The target is a peptidase C39-like domain-containing protein from Bacillota.

Target sequence: MKYINQLEHRDIPYEHNLDHGGVPEEKRNVAAAGCGPSCLCMMVDALTLSTYELTDCLKLSNEVGANREIGTSLKILGPVVAEKFNLNYGETSDLNELKAHLAKGGLAIANSGGGREGYTGVFTHGGHYILVVSADDNEACILDPSYKEGKYEEPGRDGKARAVDGFVYCSLKVLAEDCANRTPSYYLFSRKH

Starting binder: MEEFKKKVEEEMAKAKTFQEANVAFEKLNKEYLELTGIDGSMPGGLFEDDLETLKYVAINILS

Backbone model:
């Protein structure tokens, strides 16, 4: 399965269409804001025989207005990419719907908002996308495009997620808590047949 | 709205870490949503936990 780590691509520009002058030039790149396109490219590689190049996904994001000041709107870009690659697209915030979708061989991009009063975000403090590859009854298997050594050992994260051989595992409860402050919590993708 | 923007600026000025600024942003966004019907949540942007970027963007988004 293809893995894209956005932190390795600071040299790839991702200019915001709605530049309001608040995001400094050194943050207008894949490392700072490329998690949505990274997850979409990994998803397309997993569900199709196509290779979707990251730079093509960034270009499409800009063309359809999905590149916001501070990240990518998958509500805008998700359905466009699904149509481009002849995939089903859905949205849910219901964990049981997510589990059923994954059990049928679908993938999801989790819309993590993470941190808030009384809660320390596991995958992000403020906003992030991660690719949910599979789950059993208890645990999700994830590709995190911003993984780095020590990420899940930060204060307040201990014991909630673990990295093993390039995959990240967490309980479905932890995943749901990290996404509870976003609607939709999950963007769903699957093969049509 | 002018009064709310001043509140956002004051709360952001108090924050000394990214985590503090983010907790304040999430709380202010709840108030913003109640006041305006607009959800100011950030769509998957990380900023690499840059505190000053978050402060400035929060003021722009919740105004």
């Amino acid at each position: 399965m293809k893995y894209i780590n956005q932190l390795e691509h600071r040299d790839i520009p991702y200019e915001h269409n709605l530049d309001h002058g608040g995001v400094p030039e050194e943050k207008r790149n894949v490392a700072a804001a490329g998690c949505g396109p990274s997850c979409l490219c990994m998803m397309v590689d997993a569900l199709t025989l196509s290779t979707y190049e990251l730079t093509d996904c960034l270009k499409l994001s800009n063309e359809v207005g999905a590149n916001r000041e501070i990240g990518t709107s998958l509500k805008i870009l998700g359905p466009v990419v699904a149509e481009k690659f002849n995939l089903n697209y859905g949205e849910t915030s219901d964990l049981n719907e997510l589990k059923a979708h994954l059990a049928k061989g679908g993938l999801a991009i989790a819309n993590s908002g993470g941190g808030r009063e009384g809660y320390t975000g596991v995958f992000t403090h403020g906003g992030h996308y991660i690719l949910v590859v599979s789950a059993d009854d208890n645990e999700a298997c994830i590709l995190d495009p911003s993984y780095k050594e020590g990420k899940y050992e930060e204060p307040g994260r201990d014991g909630k997620a673990r990295a093993v051989d390039g995959f990240v595992y967490c309980s479905l409860k932890v995943l749901a808590e990290d996404c509870a402050n976003r609607t939709p919590s999950y963007y769903l993708f699957s093969r049509k047949h | 709205m002018e009064e709310f923007k001043k509140k956002v600026e004051e709360e952001m000025a108090k924050a000394k870490t990214f985590q503090e600024a983010n907790v304040a942003f999430e709380k202010l966004n709840k108030e913003y949503l109640e006041l305006t019907g607009i959800d100011g949540s950030m769509p998957g942007g990380l900023f690499e936990d840059d505190l000053e970027t978050l402060k400035y963007v929060a003021i722009n988004i919740l105004s």

Every structure and effect described here comes from computation, and none has been measured experimentally.

Does the binder substitution P43M increase binding, decrease it or leave it unchanged? Predicted binding increases. In the binder's loop, proline lies against target R68, I70, G71 and T72. Methionine keeps these neighbors and reaches S73, while the backbone hydrogen bond moves from T72 to I70. Freeing the backbone from proline's ring may help it fit this stretch. This candidate becomes the reference.

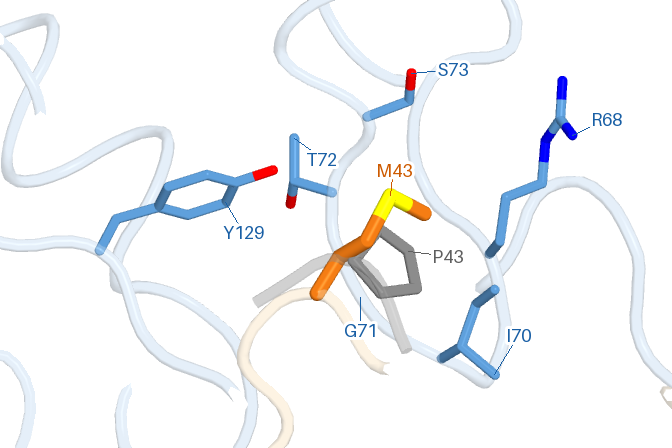
P43M beside target R68 and I70 to S73, with the old side chain gray, the new one orange and target residues blue. Here and below, any dashes link polar atoms that lie close in one sampled model; the text counts only contacts that most of the models share.

I'm worried that S41A, E48F and I61M together might wreck binding. Should I be? Yes, the prediction is far worse, so the reference stays. In its loop, S41 touches target R182 and E48 hydrogen-bonds to target T124 and H125, while I61 in helix 3 meets target I70. Phenylalanine cannot make glutamate's side-chain bonds, but the candidate has no reliable placement, leaving the cause open.

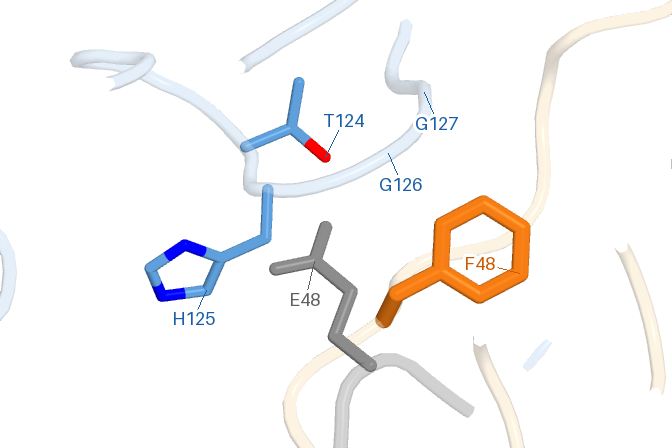
E48F with target T124, H125, G126 and G127.

Before I order Q19Y, L46D and D49Y together, do they hurt binding? Yes, predicted binding suffers badly, and they are dropped. In the reference, Q19 in helix 2 hydrogen-bonds to target H125, loop residue L46 rests on target Q6 and A32, and D49 forms a salt bridge with target K27. Tyrosine cannot keep that charge pair, though the modelled complex is too uncertain to single out a substitution.

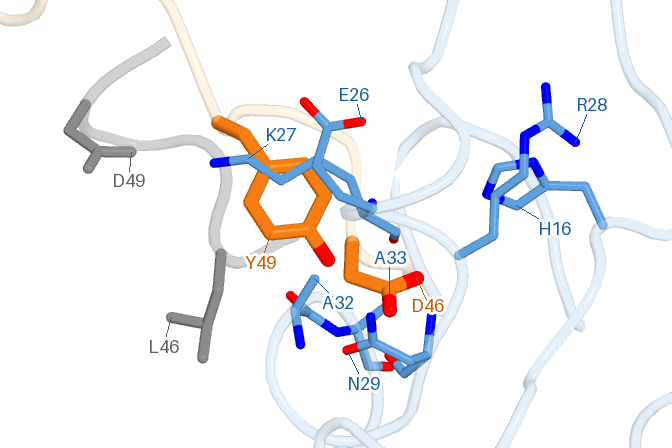
L46D and D49Y laid onto the earlier pose, near target K27, A32 and A33.

How would you classify the combined effect of N22R, G40E and D50S? It is a large predicted decrease, and the reference stands. Binder N22 in helix 2 hydrogen-bonds to the target backbone at G115 and H125. In the loop, G40 grazes target I70 and D50 leans on target K27. Size and charge change at several sites, and without a dependable structure their effects cannot be separated.

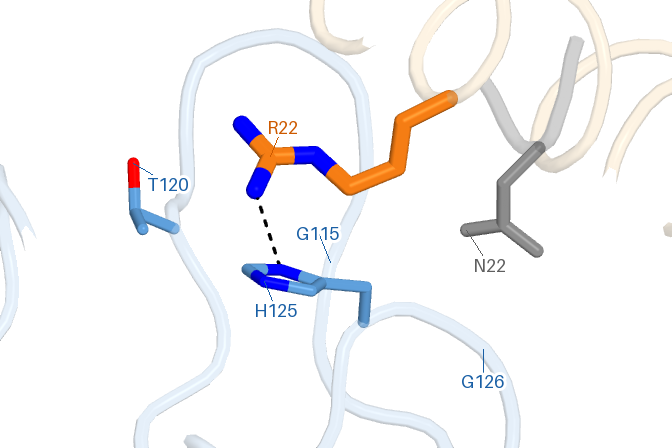
N22R with target G115, T120, H125 and G126.

Should I worry about M42P? Yes, binding is predicted to worsen, so methionine stays. This loop position keeps its backbone hydrogen bond to target R182 but loses its contact with target I70. Proline is probably too short to cover that hydrophobic side chain, and it may also constrain the loop.

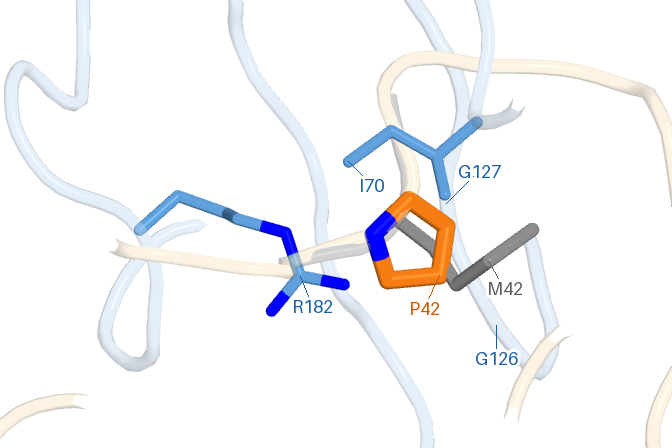
M42P with target I70, G126, G127 and R182.

If N22G goes on the order sheet, does binding suffer? No, it is essentially neutral in the prediction, and the reference keeps asparagine. Glycine gives up the hydrogen bonds to target G115 and H125. The binder shifts, so that its Q19 bonds to the backbone of target Y119 and its G45 to that of A32, while M43 leaves target R68 and S73. The new contacts may offset the losses.

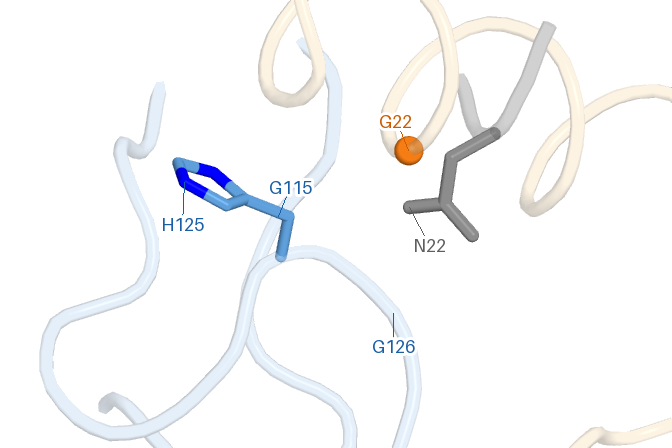
N22G with target G115, H125 and G126.

Do E26R, M43I and E48Q together raise binding, lower it or leave it alone? They lower it sharply in the prediction and are discarded. In the reference, E26 in helix 2 hydrogen-bonds to target N181 and pairs with R182, so arginine there could be repelled. The candidate also alters M43 against the target's I70 stretch and E48 against T124. No trustworthy arrangement emerges to show which matters.

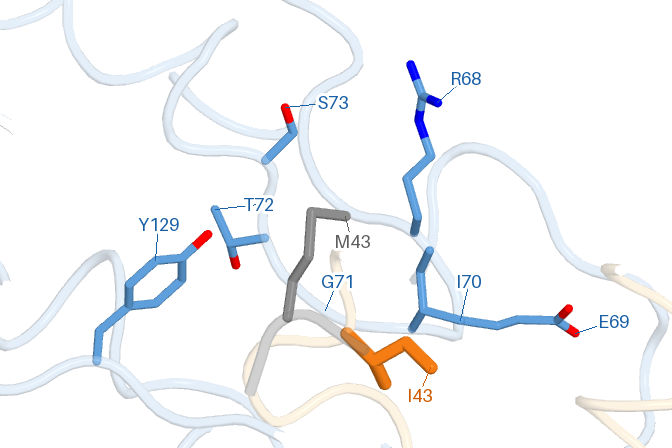
M43I laid onto the earlier pose, beside target R68 to S73 and Y129.

Could Q19E, G40R and G45F together ruin binding? No, they are predicted to enhance it, and this candidate becomes the reference. Both loop glycines hardly meet the target. Now R40 forms a salt bridge with target E69, and F45 nestles among target V23, K27, A32, A33, I70 and G71. Position 19 switches its hydrogen bond from target H125 to T120, while binder E48 trades target T124 for a salt bridge with R10. Filling a largely nonpolar hollow with an aromatic ring is a plausible gain, but the credit belongs to the set.

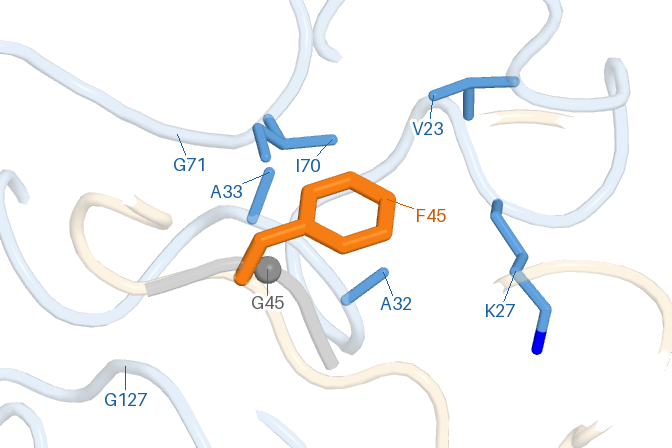
G45F among target V23, K27, A32, A33, I70 and G71.

Before I order N22Q, M42P and F47Q together, will they harm binding? Yes, predicted binding falls steeply, so the reference holds. Q22 touches target H125 and G126 without asparagine's hydrogen bonds. P42 again loses target I70, as does loop position 47, where glutamine instead bonds to target G127 and H128. Those polar contacts apparently cannot make up for the losses, and M42P is already unfavorable alone.

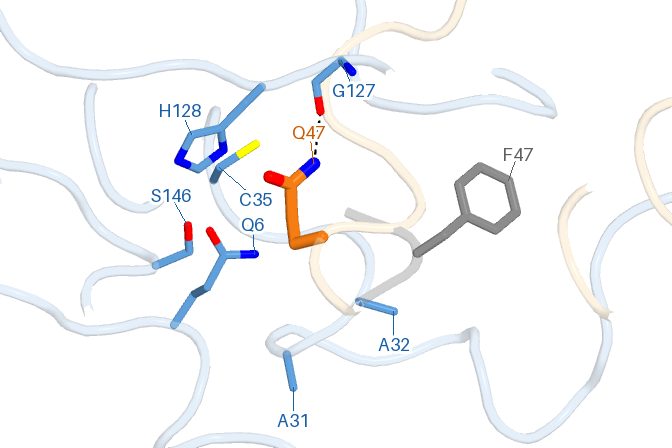
F47Q near target G127, H128 and S146, with the old binder laid onto the new pose.

Is binding increased, decreased or unchanged by F18Y, M43E and L46D together? It is predicted to increase, making this the new reference. Y18 in helix 2 rests on target H125, as phenylalanine does. E43 sheds methionine's packing on target R68 and G71 to S73, but touches I70 and keeps the backbone bonds to I70 and T72, suggesting that the backbone matters most here. Position 46 leaves target A32 and H128, and aspartate hydrogen-bonds to T124, touches G126 and pairs backbones with G127. Its small polar side chain seems to suit this loop, so L46D's earlier poor showing may reflect its partners or context.

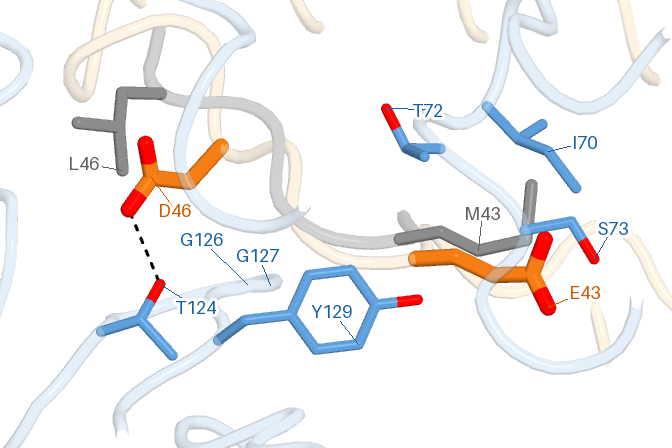
M43E and L46D with target I70, T72, T124, G126 and G127.

I'm uneasy about D49L. Should I be? Yes, binding is predicted to worsen greatly, and aspartate stays. Binder D49 sits in the loop near the like-charged target E154, so removing its charge might seem helpful. Yet leucine only brushes target K27, binder F45 and D46 lose their backbone bonds to target G127, and E43 loses its packing on target I70. Aspartate may support the loop's shape, since its own contacts do not explain the result.

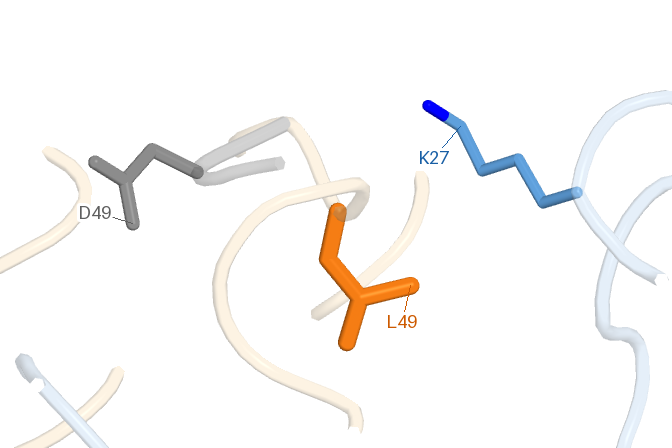
D49L near target K27, with the old binder laid onto the new pose.

Would ordering N22F, E26N and G44P together cost me binding? Yes, the predicted loss is large, and the reference is kept. The helix substitutions remove the groups that bond to target G115 and H125 and the charge that pairs with R182. Binder G44 lies close to target A33, C35 and G127 to Y129, where proline could crowd or distort the loop. With no credible model of the complex, these remain possibilities.

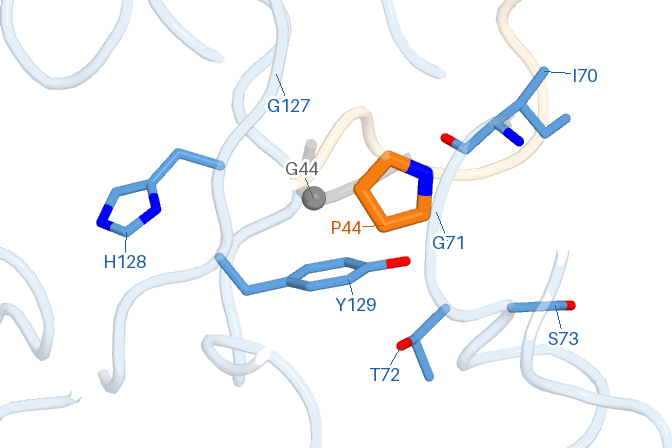
G44P laid onto the earlier pose, between target I70 to S73 and G127 to Y129.

Which way does binding move with M42D, F45A and Y56H combined? It drops heavily in the prediction, so none is retained. D42 loses target I70 and the bond to R182. A45 vacates the hollow around target V23, A32 and I70, touching only G127, and H56 in helix 3 scarcely reaches target G22, where tyrosine rests. The binder shifts and loses its salt bridges to target E69 and E117, though E43 gains one with target R68. Lost hydrophobic bulk is a likely contributor.

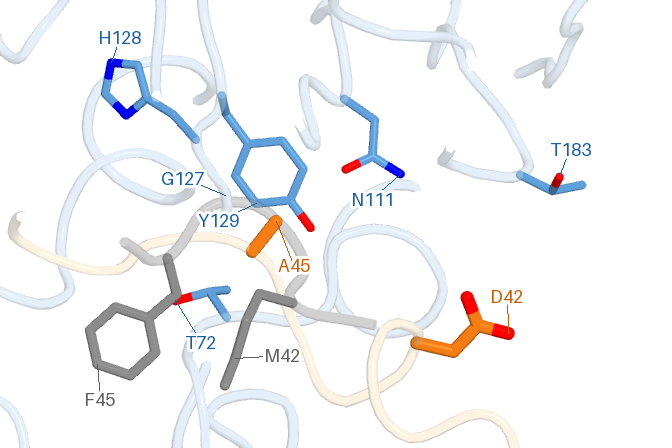
F45A and M42D near target T72, G127 and T183, with the old binder laid onto the new pose.

Need I fear for binding with V23A, E26P and D49E together? Yes, it is predicted to be much worse, and the reference remains. Binder V23 in helix 2 lies against target R116 and E117, and alanine offers less surface. Proline removes the charge facing target R182 and may bend the helix, while E49 lengthens the acid near target E154. The candidate's placement is too doubtful to assign blame.

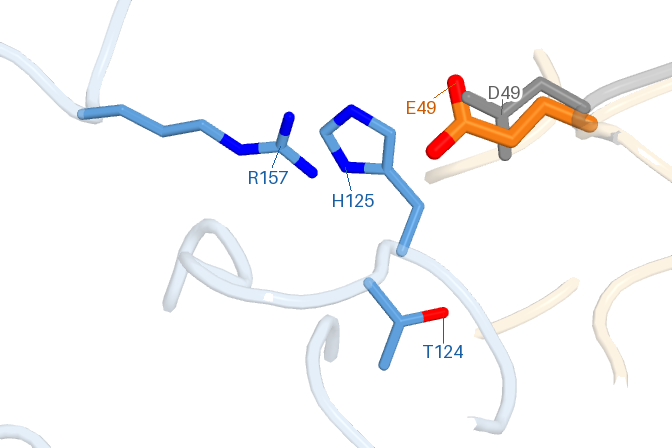
D49E with target T124, H125 and R157.

Before E19F goes on the order, does it hurt binding? No, the predicted effect is about neutral, and glutamate stays. E19 rests on target H125, whereas phenylalanine lies against target G115 and Y119. One contact patch seems to replace another at little cost.

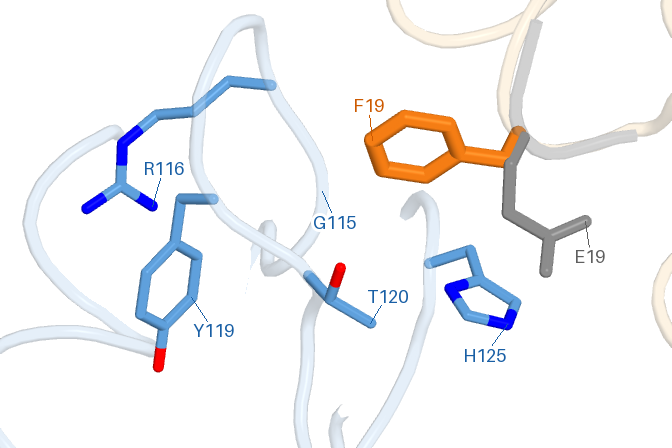
E19F with target G115, Y119 and H125.

The best design overall carries F18Y, Q19E, G40R, P43E, G45F and L46D. It is predicted to bind far better than the start, with a confidently modelled interface.

Final binder: MEEFKKKVEEEMAKAKTYEEANVAFEKLNKEYLELTGIDRSMEGFDFEDDLETLKYVAINILS

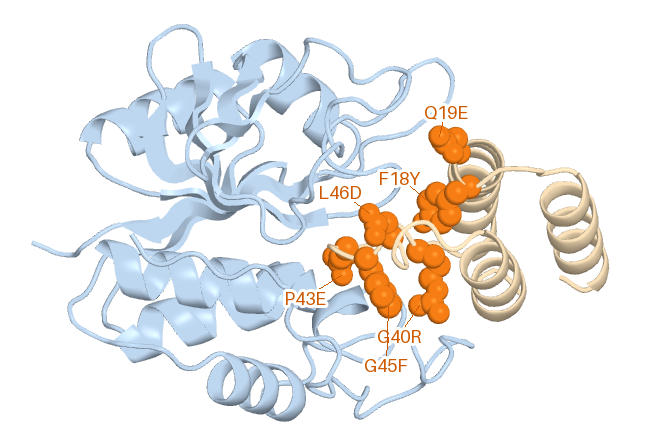
The final complex, with the target pale blue, the binder pale orange and side chains that differ from the start as orange spheres.

So what does this target want from a binder? The predictions favor a loop that pairs its backbone with target I70 and T72 through position 43, and with G127 through positions 45 and 46. They favor methionine at 42 against target I70, and aspartate at 49. They also favor an aromatic ring at 45 in the hollow by target A32 and I70, arginine at 40 facing E69, and a small acid at 46 by T124, although these gains come only in combinations.

Around this loop, the best model keeps acids at 26, facing target R182, and at 48, facing R10 and K27. An aromatic residue at 18 rests on target H125, and helix 3 lies along target G21 to P24. Positions 19 and 22 each tolerate a very different side chain without predicted gain. The predictions argue against proline at 42 or 43, leucine at 49, and combinations that remove the acid at 26 or strip hydrophobic bulk from the loop.